Fitting an antibody to a lytic transglycosylase

The antibody's variable fragment covers a mostly helical surface, mixing aromatic, aliphatic and charged side chains, on a lytic transglycosylase domain-containing protein from a Gammaproteobacteria bacterium. Every structure and effect on binding here comes from computation, not experiment.

Target: MEPRLRRIVKEKNERLDILREVYCETHRAGEARLPPGLVMALIDIESRFDRWAVSPSGAVGLMQVMPFWPERLGMRRHDLIHIAPNIRMGCAILRFYLDHERNDVRKALARYNGSPGRRDYPDRVIGDWTRWSGADDLGFPPKSR

Starting antibody: VH: QVQLQQSGPGLVKPSGTLSLTCAVSGALTSGLQLWSWVRQSPGRGLEWIGGINYGGNKNYSPSLKSRVTMSVDQPKNQFSLHLTSVTAADTAVYYCARLAPYIDYWGQGTLVTVSS VL: DIQLTQSPSSLSVSVGDRVTITCRASQAIGNSLAWYQQKPGKAPKLLLYAASSLESGVPSRFSGSGSGTDFTLTISSLQPEDFATYYCQHYGPLAFFGGGTKVEIK

Co-folded model of the target and the binder:
């Protein structure tokens, strides 16, 4: 992941902070495991790794998080320009939608983007996922019971 | 799948306290869901009262916040509404609801009448 | 506080009619707007979120448009089961409802 990210994010400490935070948040103890490659693909499609990105609808940062999410938790919207809070919140949202859609990745991604019934956004993320995936992505989604 | 079941008295005296409880069945995910109350008076529209997340952060409607208290009972998977100093204007159907980020699940509704 | 103004407050229409309901926000809200349908004696039901995204199981005759302050719910060809009251809602840090639009049989 680091060599590929080097071509997009030139500053080394920023690359390492992103990679460390993605690993930390995808492997959080007591929470469902996320594929780190999927999270990297999501960041790539949402912001191209620009932590300063703001969409016309007001989505902010690396994972394009809407500010009402942190504000409902008593956090501040401007925290979303920072690498760690943005990735933590975005991973929590992704986990929520994966749980809601019973690990159907396409449906969860459509909810994440707010475009259900469209296949282009999930297909773009899943296509990019193959470029970012590694050993820690194997076995996802977990088997249904 | 999440189901919301309401309980509480349907009649409250003026200046008393309206108290309702909502029992949640299904998985609770902490931190992202706002467990909310909405009311609807006869012939009027919907009014959001407030919500509480599992971590205890509370978001109340500014117009009602001086009279509203909400709480979560973790062991019982329940959340509650208390509205103090009620008047006839508080007569309404009260719904519990899950806000995540919009309302996707509603309780069955409870008509609460404030009558002297 | 964000105020939502729905127009009209009621409509008298016939089966097969195209129905248009508007919702105007007092300030820009992006696309953080949902639409609900409520039939008498029942809790509201989610139709659309993110201004234009159709909830699962909602018929494709329902559509939404708008961003910022001006939003529209459209029913392309009204069916008998669509006679109901419709509400818009902004979902931000707080949640605010519009006044509702009652769609009645002509």
């Amino acid at each position: 992941m680091e060599p590929r990210l080097r071509r997009i994010v030139k500053e080394k400490n920023e690359r390492l902070d992103i990679l460390r935070e993605v690993y930390c948040e995808t492997h959080r103890a007591g929470e469902a495991r996320l594929p780190p490659g999927l999270v990297m693909a999501l960041i790539d499609i949402e912001s191209r790794f620009d932590r300063w990105a703001v969409s016309p609808s007001g989505a902010v940062g690396l994972m394009q998080v809407m500010p009402f999410w942190p504000e409902r938790l008593g956090m501040r919207r401007h925290d979303l320009i920072h690498i760690a809070p943005n990735i933590r919140m975005g991973c929590a949202i992704l986990r929520f939608y994966l749980d809601h859609e019973r690990n159907d990745v396409r449906k969860a991604l459509a909810r994440y983007n707010g475009s259900p019934g469209r296949r282009d956004y999930p297909d773009r993320v899943i296509g990019d996922w193959t470029r970012w995936s590694g050993a820690d992505d194997l076995g996802f989604p977990p088997k249904s019971r | 799948q999440v189901q919301l079941q309401q309980s509480g008295p349907g009649l409250v005296k003026p200046s008393g306290t309206l108290s309702l409880t909502c029992a949640v069945s299904g998985a609770l995910t902490s931190g992202l869901q706002l467990w909310s109350w909405v009311r609807q008076s006869p012939g009027r529209g919907l009014e959001w009262i407030g919500g509480i997340n599992y971590g205890g952060n509370k978001n109340y409607s500014p117009s009602l916040k001086s009279r509203v208290t909400m709480s979560v009972d973790q062991p019982k998977n329940q959340f509650s509404l208390h509205l103090t100093s009620v008047t006839a204007a508080d007569t309404a159907v009260y719904y519990c609801a899950r806000l995540a980020p919009y309302i996707d699940y509603w309780g069955q509704g409870t008509l609460v009448t404030v009558s002297s | 506080d964000i105020q939502l103004t729905q127009s009209p407050s009621s409509l008298s229409v016939s089966v097969g009619d195209r129905v248009t309901i508007t919702c105007r926000a007092s300030q820009a809200i992006g696309n953080s707007l949902a639409w609900y349908q409520q039939k008498p004696g029942k809790a509201p039901k989610l139709l659309l979120y993110a201004a234009s995204s159709l909830e699962s199981g909602v018929p494709s005759r329902f559509s939404g448009s708008g961003s910022g302050t001006d939003f529209t719910l459209t029913i392309s060809s009204l069916q008998p089961e669509d006679f109901a009251t419709y509400y818009c809602q902004h979902y931000g840090p707080l949640a605010f409802f519009g006044g509702g639009t009652k769609v009645e049989i002509k």

Numbering is sequential along each chain. Antibody residues are marked heavy or light; unmarked residues are the target's. Each design mutates the template, the best design so far.

What happens with light N to I at position 31, S to A at 53, Y to E at 91 and G to S at 92? The first two graze the target, light Y91 rests on F68, and light G92's backbone hydrogen-bonds to R72. Predicted affinity is much lower, with no reliable pose. A charge beside F68 may be costly.

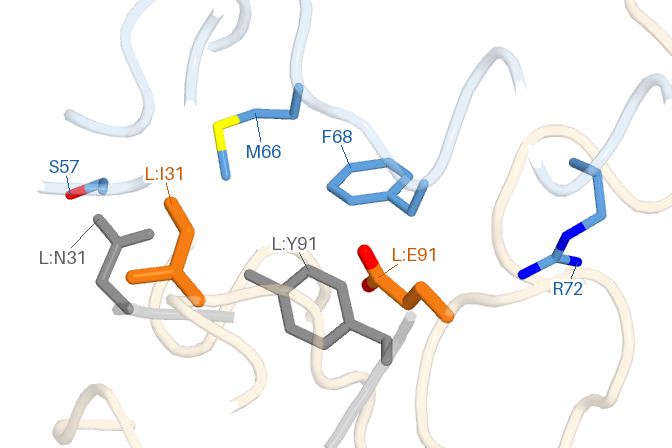
Light Y to E at 91 and N to I at 31 near S57, F68 and R72, with old side chains gray, new orange and target blue. The close-ups each come from a single predicted structure, whose polar contacts are dashed; the text counts only contacts that most of the models share.

How about heavy L to M at position 32, Q to Y at 33, R to E at 98 and Y to W at 102? The leucine meets W69, A92 and I93, the next two touch F96, and the tyrosine hydrogen-bonds to R111. This design comes out far behind in the prediction. Its placement is uncertain, leaving the cause unclear.

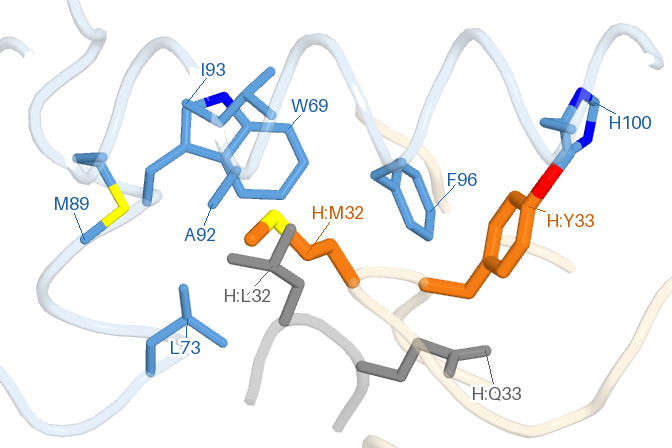
Heavy L to M at 32 and Q to Y at 33 near W69, I93 and F96.

Suppose we take heavy P to V at position 101, with light N to D at 31 and S to N at 32? The proline touches F68 and W69, its backbone bonding to R72; the light residues make only glancing contact. Predicted binding is greatly reduced, and no dependable structure shows why.

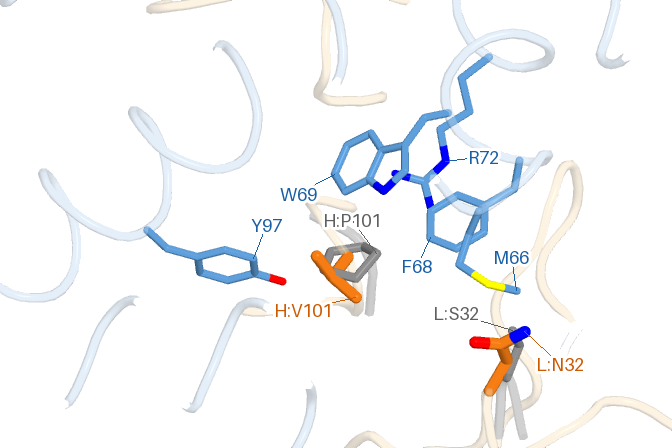
Heavy P to V at 101 and light S to N at 32 near F68, W69 and R72.

What of light N to T at position 31, A to L at 50 and G to M at 92? Only the glycine, bonded to R72, makes substantial contact. The result is a far poorer predicted binder without a settled pose. Perhaps light position 92 has little room, though neither substitution there comes alone.

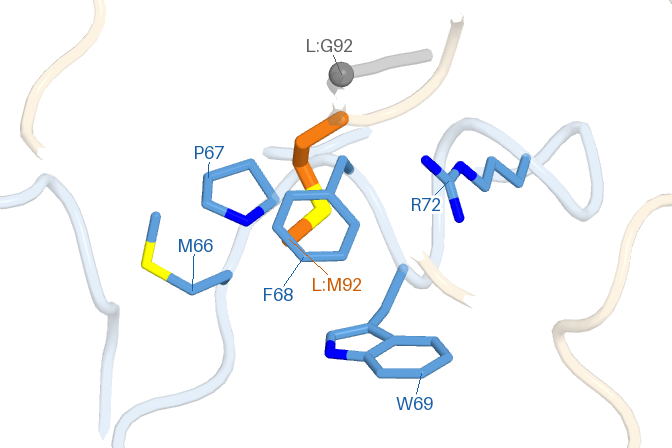
Light G to M at 92, overlaid on the template's pose, near F68 and R72.

And heavy N to Y at position 53, with light E to G at 55 and Y to R at 91? Heavy N53 brushes R72 and L73, light E55 salt-bridges R111, and light Y91 meets F68. The set is predicted to be strongly deleterious and cannot be placed reliably. Extra positive charge may suit this arginine-bearing surface poorly.

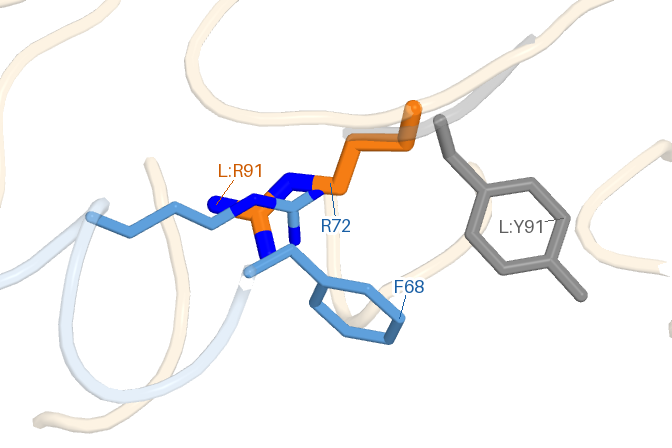
Light Y to R at 91, overlaid on the template's pose, near F68 and R72.

What follows from heavy G to D at position 31, L to I at 99, A to D at 100 and P to L at 101? The glycine skims L73; the others contact R72, F96, F68 and W69. Predicted affinity is far lower. No trustworthy pose explains it, and the starting antibody remains the template.

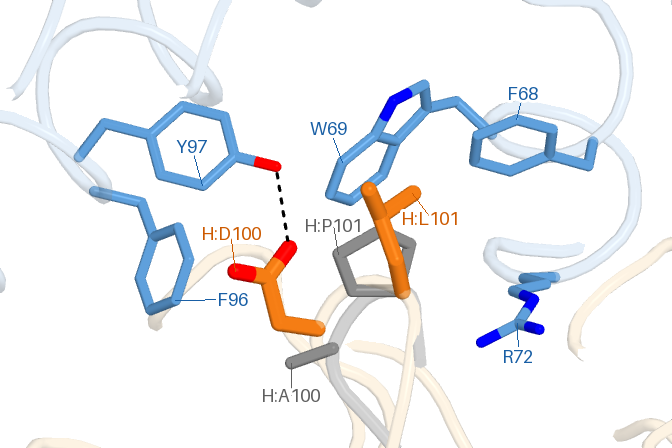
Heavy P to L at 101 and A to D at 100 near W69, R72 and F96.

How about heavy G to F at position 31, Y to I at 54 and P to E at 101, with light S to L at 32? Only the proline has firm contacts, to F68, W69 and R72. Predicted binding is improved, and this becomes the template. In a shifted pose, heavy F31 lies against L73, R88, M89 and A92, and light L32 against F68. Heavy E101 keeps the R72 bond and adds one to Y97. Wider hydrophobic cover and the new bond probably help.

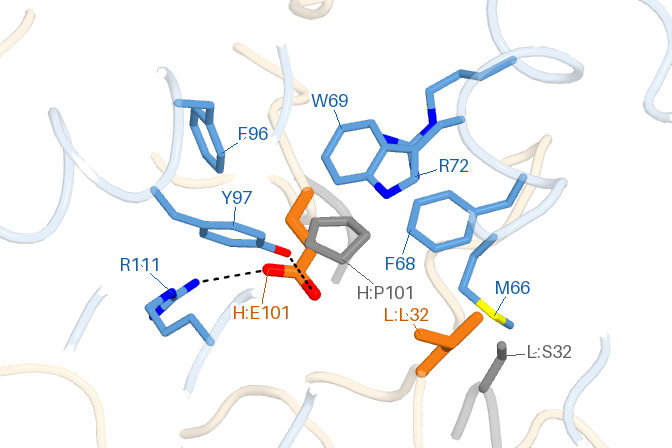
Heavy P to E at 101 and light S to L at 32 near F68, R72 and Y97.

What about heavy F to W at position 31 and N to D at 57, with light Y to S at 49? Both heavy residues touch L73, and light Y49 hydrogen-bonds to R111. Predicted binding is essentially unchanged, so the template stays. Tryptophan keeps phenylalanine's partners, while light S49 lets go of R111, suggesting that contact is dispensable.

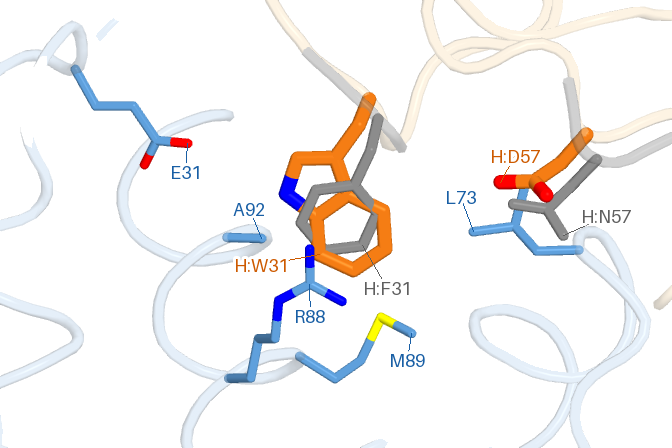
Heavy F to W at 31 and N to D at 57 near L73, R88 and M89.

Suppose we try heavy Q to F at position 33 and G to N at 55, with light P to A at 93? Neither heavy residue now has a steady partner; the proline touches F68 and E71. Predicted affinity is much higher, and all three mutations enter the template. Heavy F33 meets F96, heavy N55 grazes R88, and light A93 retains E71. The aromatic pairing is a plausible cause, though never isolated.

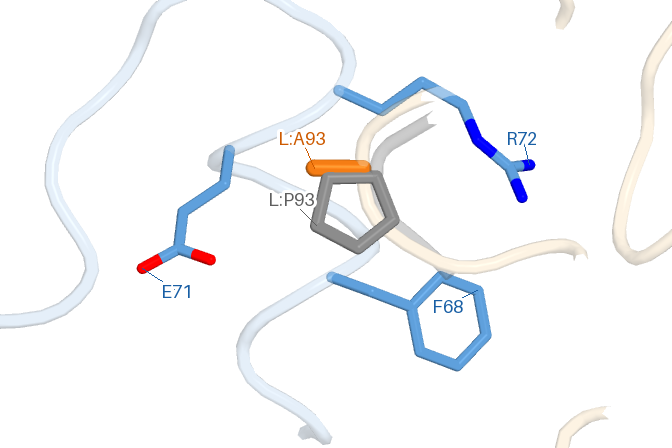
Light P to A at 93 near F68, E71 and R72.

What comes of heavy F to W at position 31 and N to S at 57, with light Y to I at 91? Heavy F31 covers L73, heavy N57 brushes it, and light Y91's backbone now bonds to R72. The design falls far behind in the prediction. Despite new hydrogen bonds elsewhere, light I91 and heavy E101 lose theirs to R72. That seems a likelier cause than the tryptophan, which again preserves its contacts.

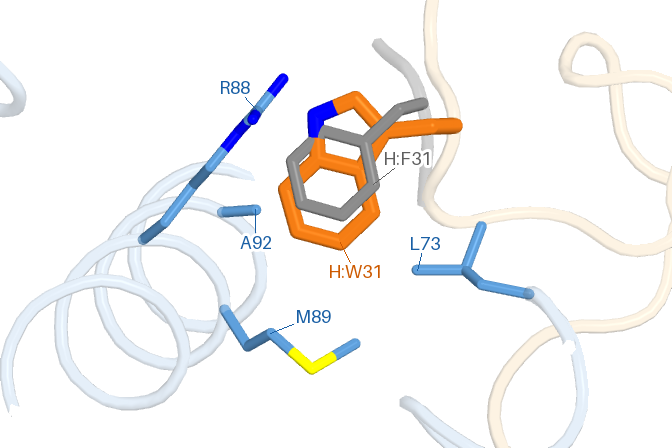
Heavy F to W at 31 near L73, R88, M89 and A92.

And heavy L to M at position 32 and Y to F at 102, with light Y to G at 49? The leucine sits among W69, A92, I93 and F96; both tyrosines engage R111. These mutations are predicted to be neutral and are not kept. Methionine holds the same partners, and heavy F102 meets H100. Heavy E101 loses a salt bridge to R111, but light E55 forms one, perhaps compensating.

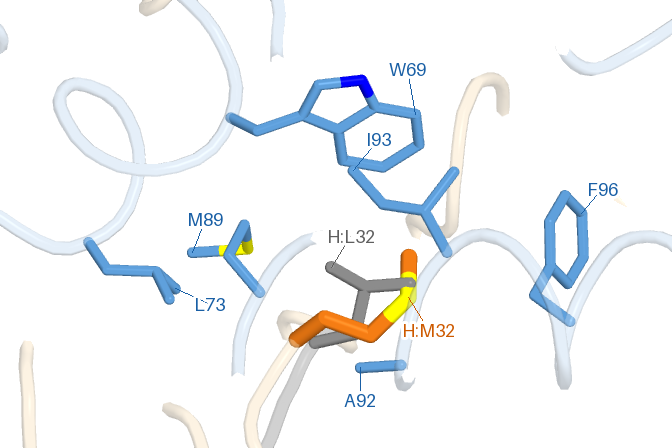
Heavy L to M at 32 near W69, A92, I93 and F96.

What happens with heavy F to H at position 31, N to D at 59 and A to R at 100, plus light A to N at 93? The originals contact the L73 patch, R72's backbone, F96 and E71, respectively. Predicted binding is sharply reduced. The pose moves, heavy H31 retains only L73, heavy D59 approaches E71, and heavy R100 nears R111. Lost packing and like-charge repulsion probably both contribute.

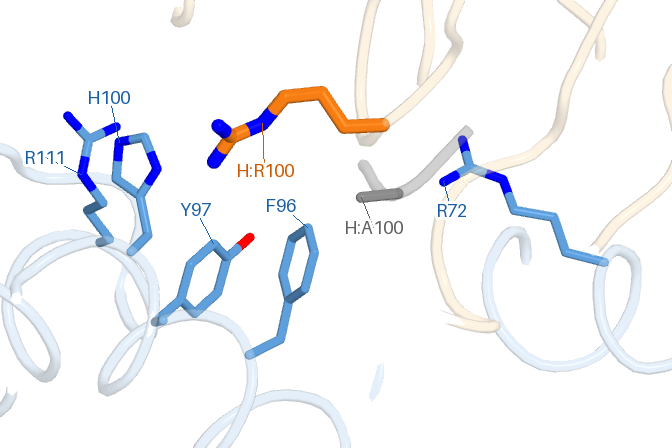
Heavy A to R at 100 near R72, F96 and R111.

How about heavy L to I at position 34 and E to Q at 101, with light Y to M at 49? The leucine touches R72 and L73; the other two engage R111. This is a poorer predicted binder. Heavy I34 loses L73, heavy Q101 keeps its hydrogen bonds but lacks the salt bridge, and heavy Y102 releases R111. With no replacement bridge, the loss of charge may matter.

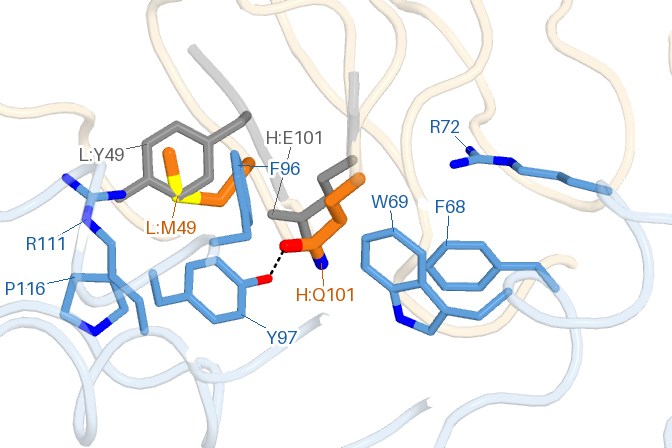
Heavy E to Q at 101 and light Y to M at 49 near R72, Y97 and R111.

What of heavy T to D at position 29, N to S at 53, N to A at 59 and R to K at 98? Heavy N59 hydrogen-bonds to R72's backbone; the rest hardly reach the target. Predicted affinity is lower. Alanine cannot make that bond, and light A93 leaves E71, which together may explain the decline.

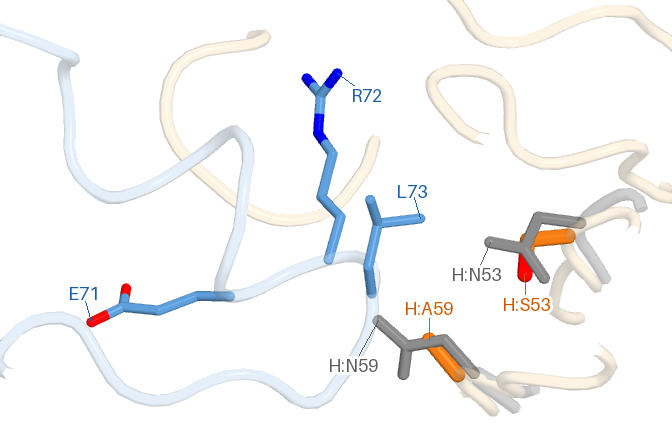
Heavy N to A at 59 and N to S at 53 near E71, R72 and L73.

The best design, a far better predicted binder than the start, carries heavy F31, F33, I54, N55 and E101 with light L32 and A93: VH: QVQLQQSGPGLVKPSGTLSLTCAVSGALTSFLFLWSWVRQSPGRGLEWIGGININGNKNYSPSLKSRVTMSVDQPKNQFSLHLTSVTAADTAVYYCARLAEYIDYWGQGTLVTVSS VL: DIQLTQSPSSLSVSVGDRVTITCRASQAIGNLLAWYQQKPGKAPKLLLYAASSLESGVPSRFSGSGSGTDFTLTISSLQPEDFATYYCQHYGALAFFGGGTKVEIK

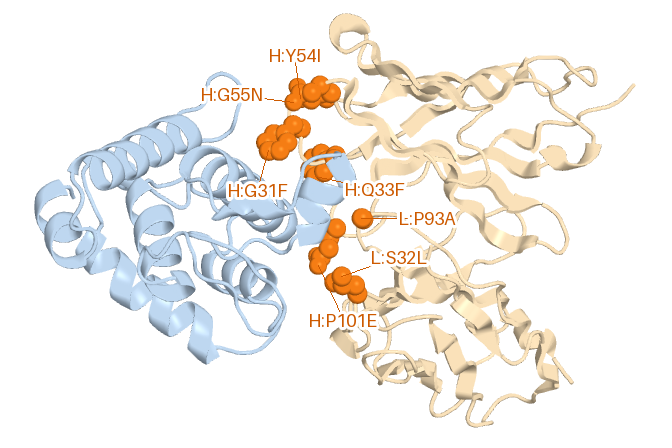
The final complex, with target pale blue, antibody pale orange and mutated side chains as orange spheres.

So what does this target want? The predictions favor hydrophobic cover: a nonpolar aromatic at heavy 31 against L73 and M89, leucine or methionine at heavy 32, phenylalanine at heavy 33 against F96, and leucines at heavy 34 and light 32. They favor hydrogen bonds around R72, from heavy N59 and the backbones of heavy 100 and 101 and light 91 and 92, plus an acidic partner for R111, such as heavy E101. With the caution that every mutation comes in company, they disfavor replacing light Y91 or light G92, and placing like charges beside E71 or R111.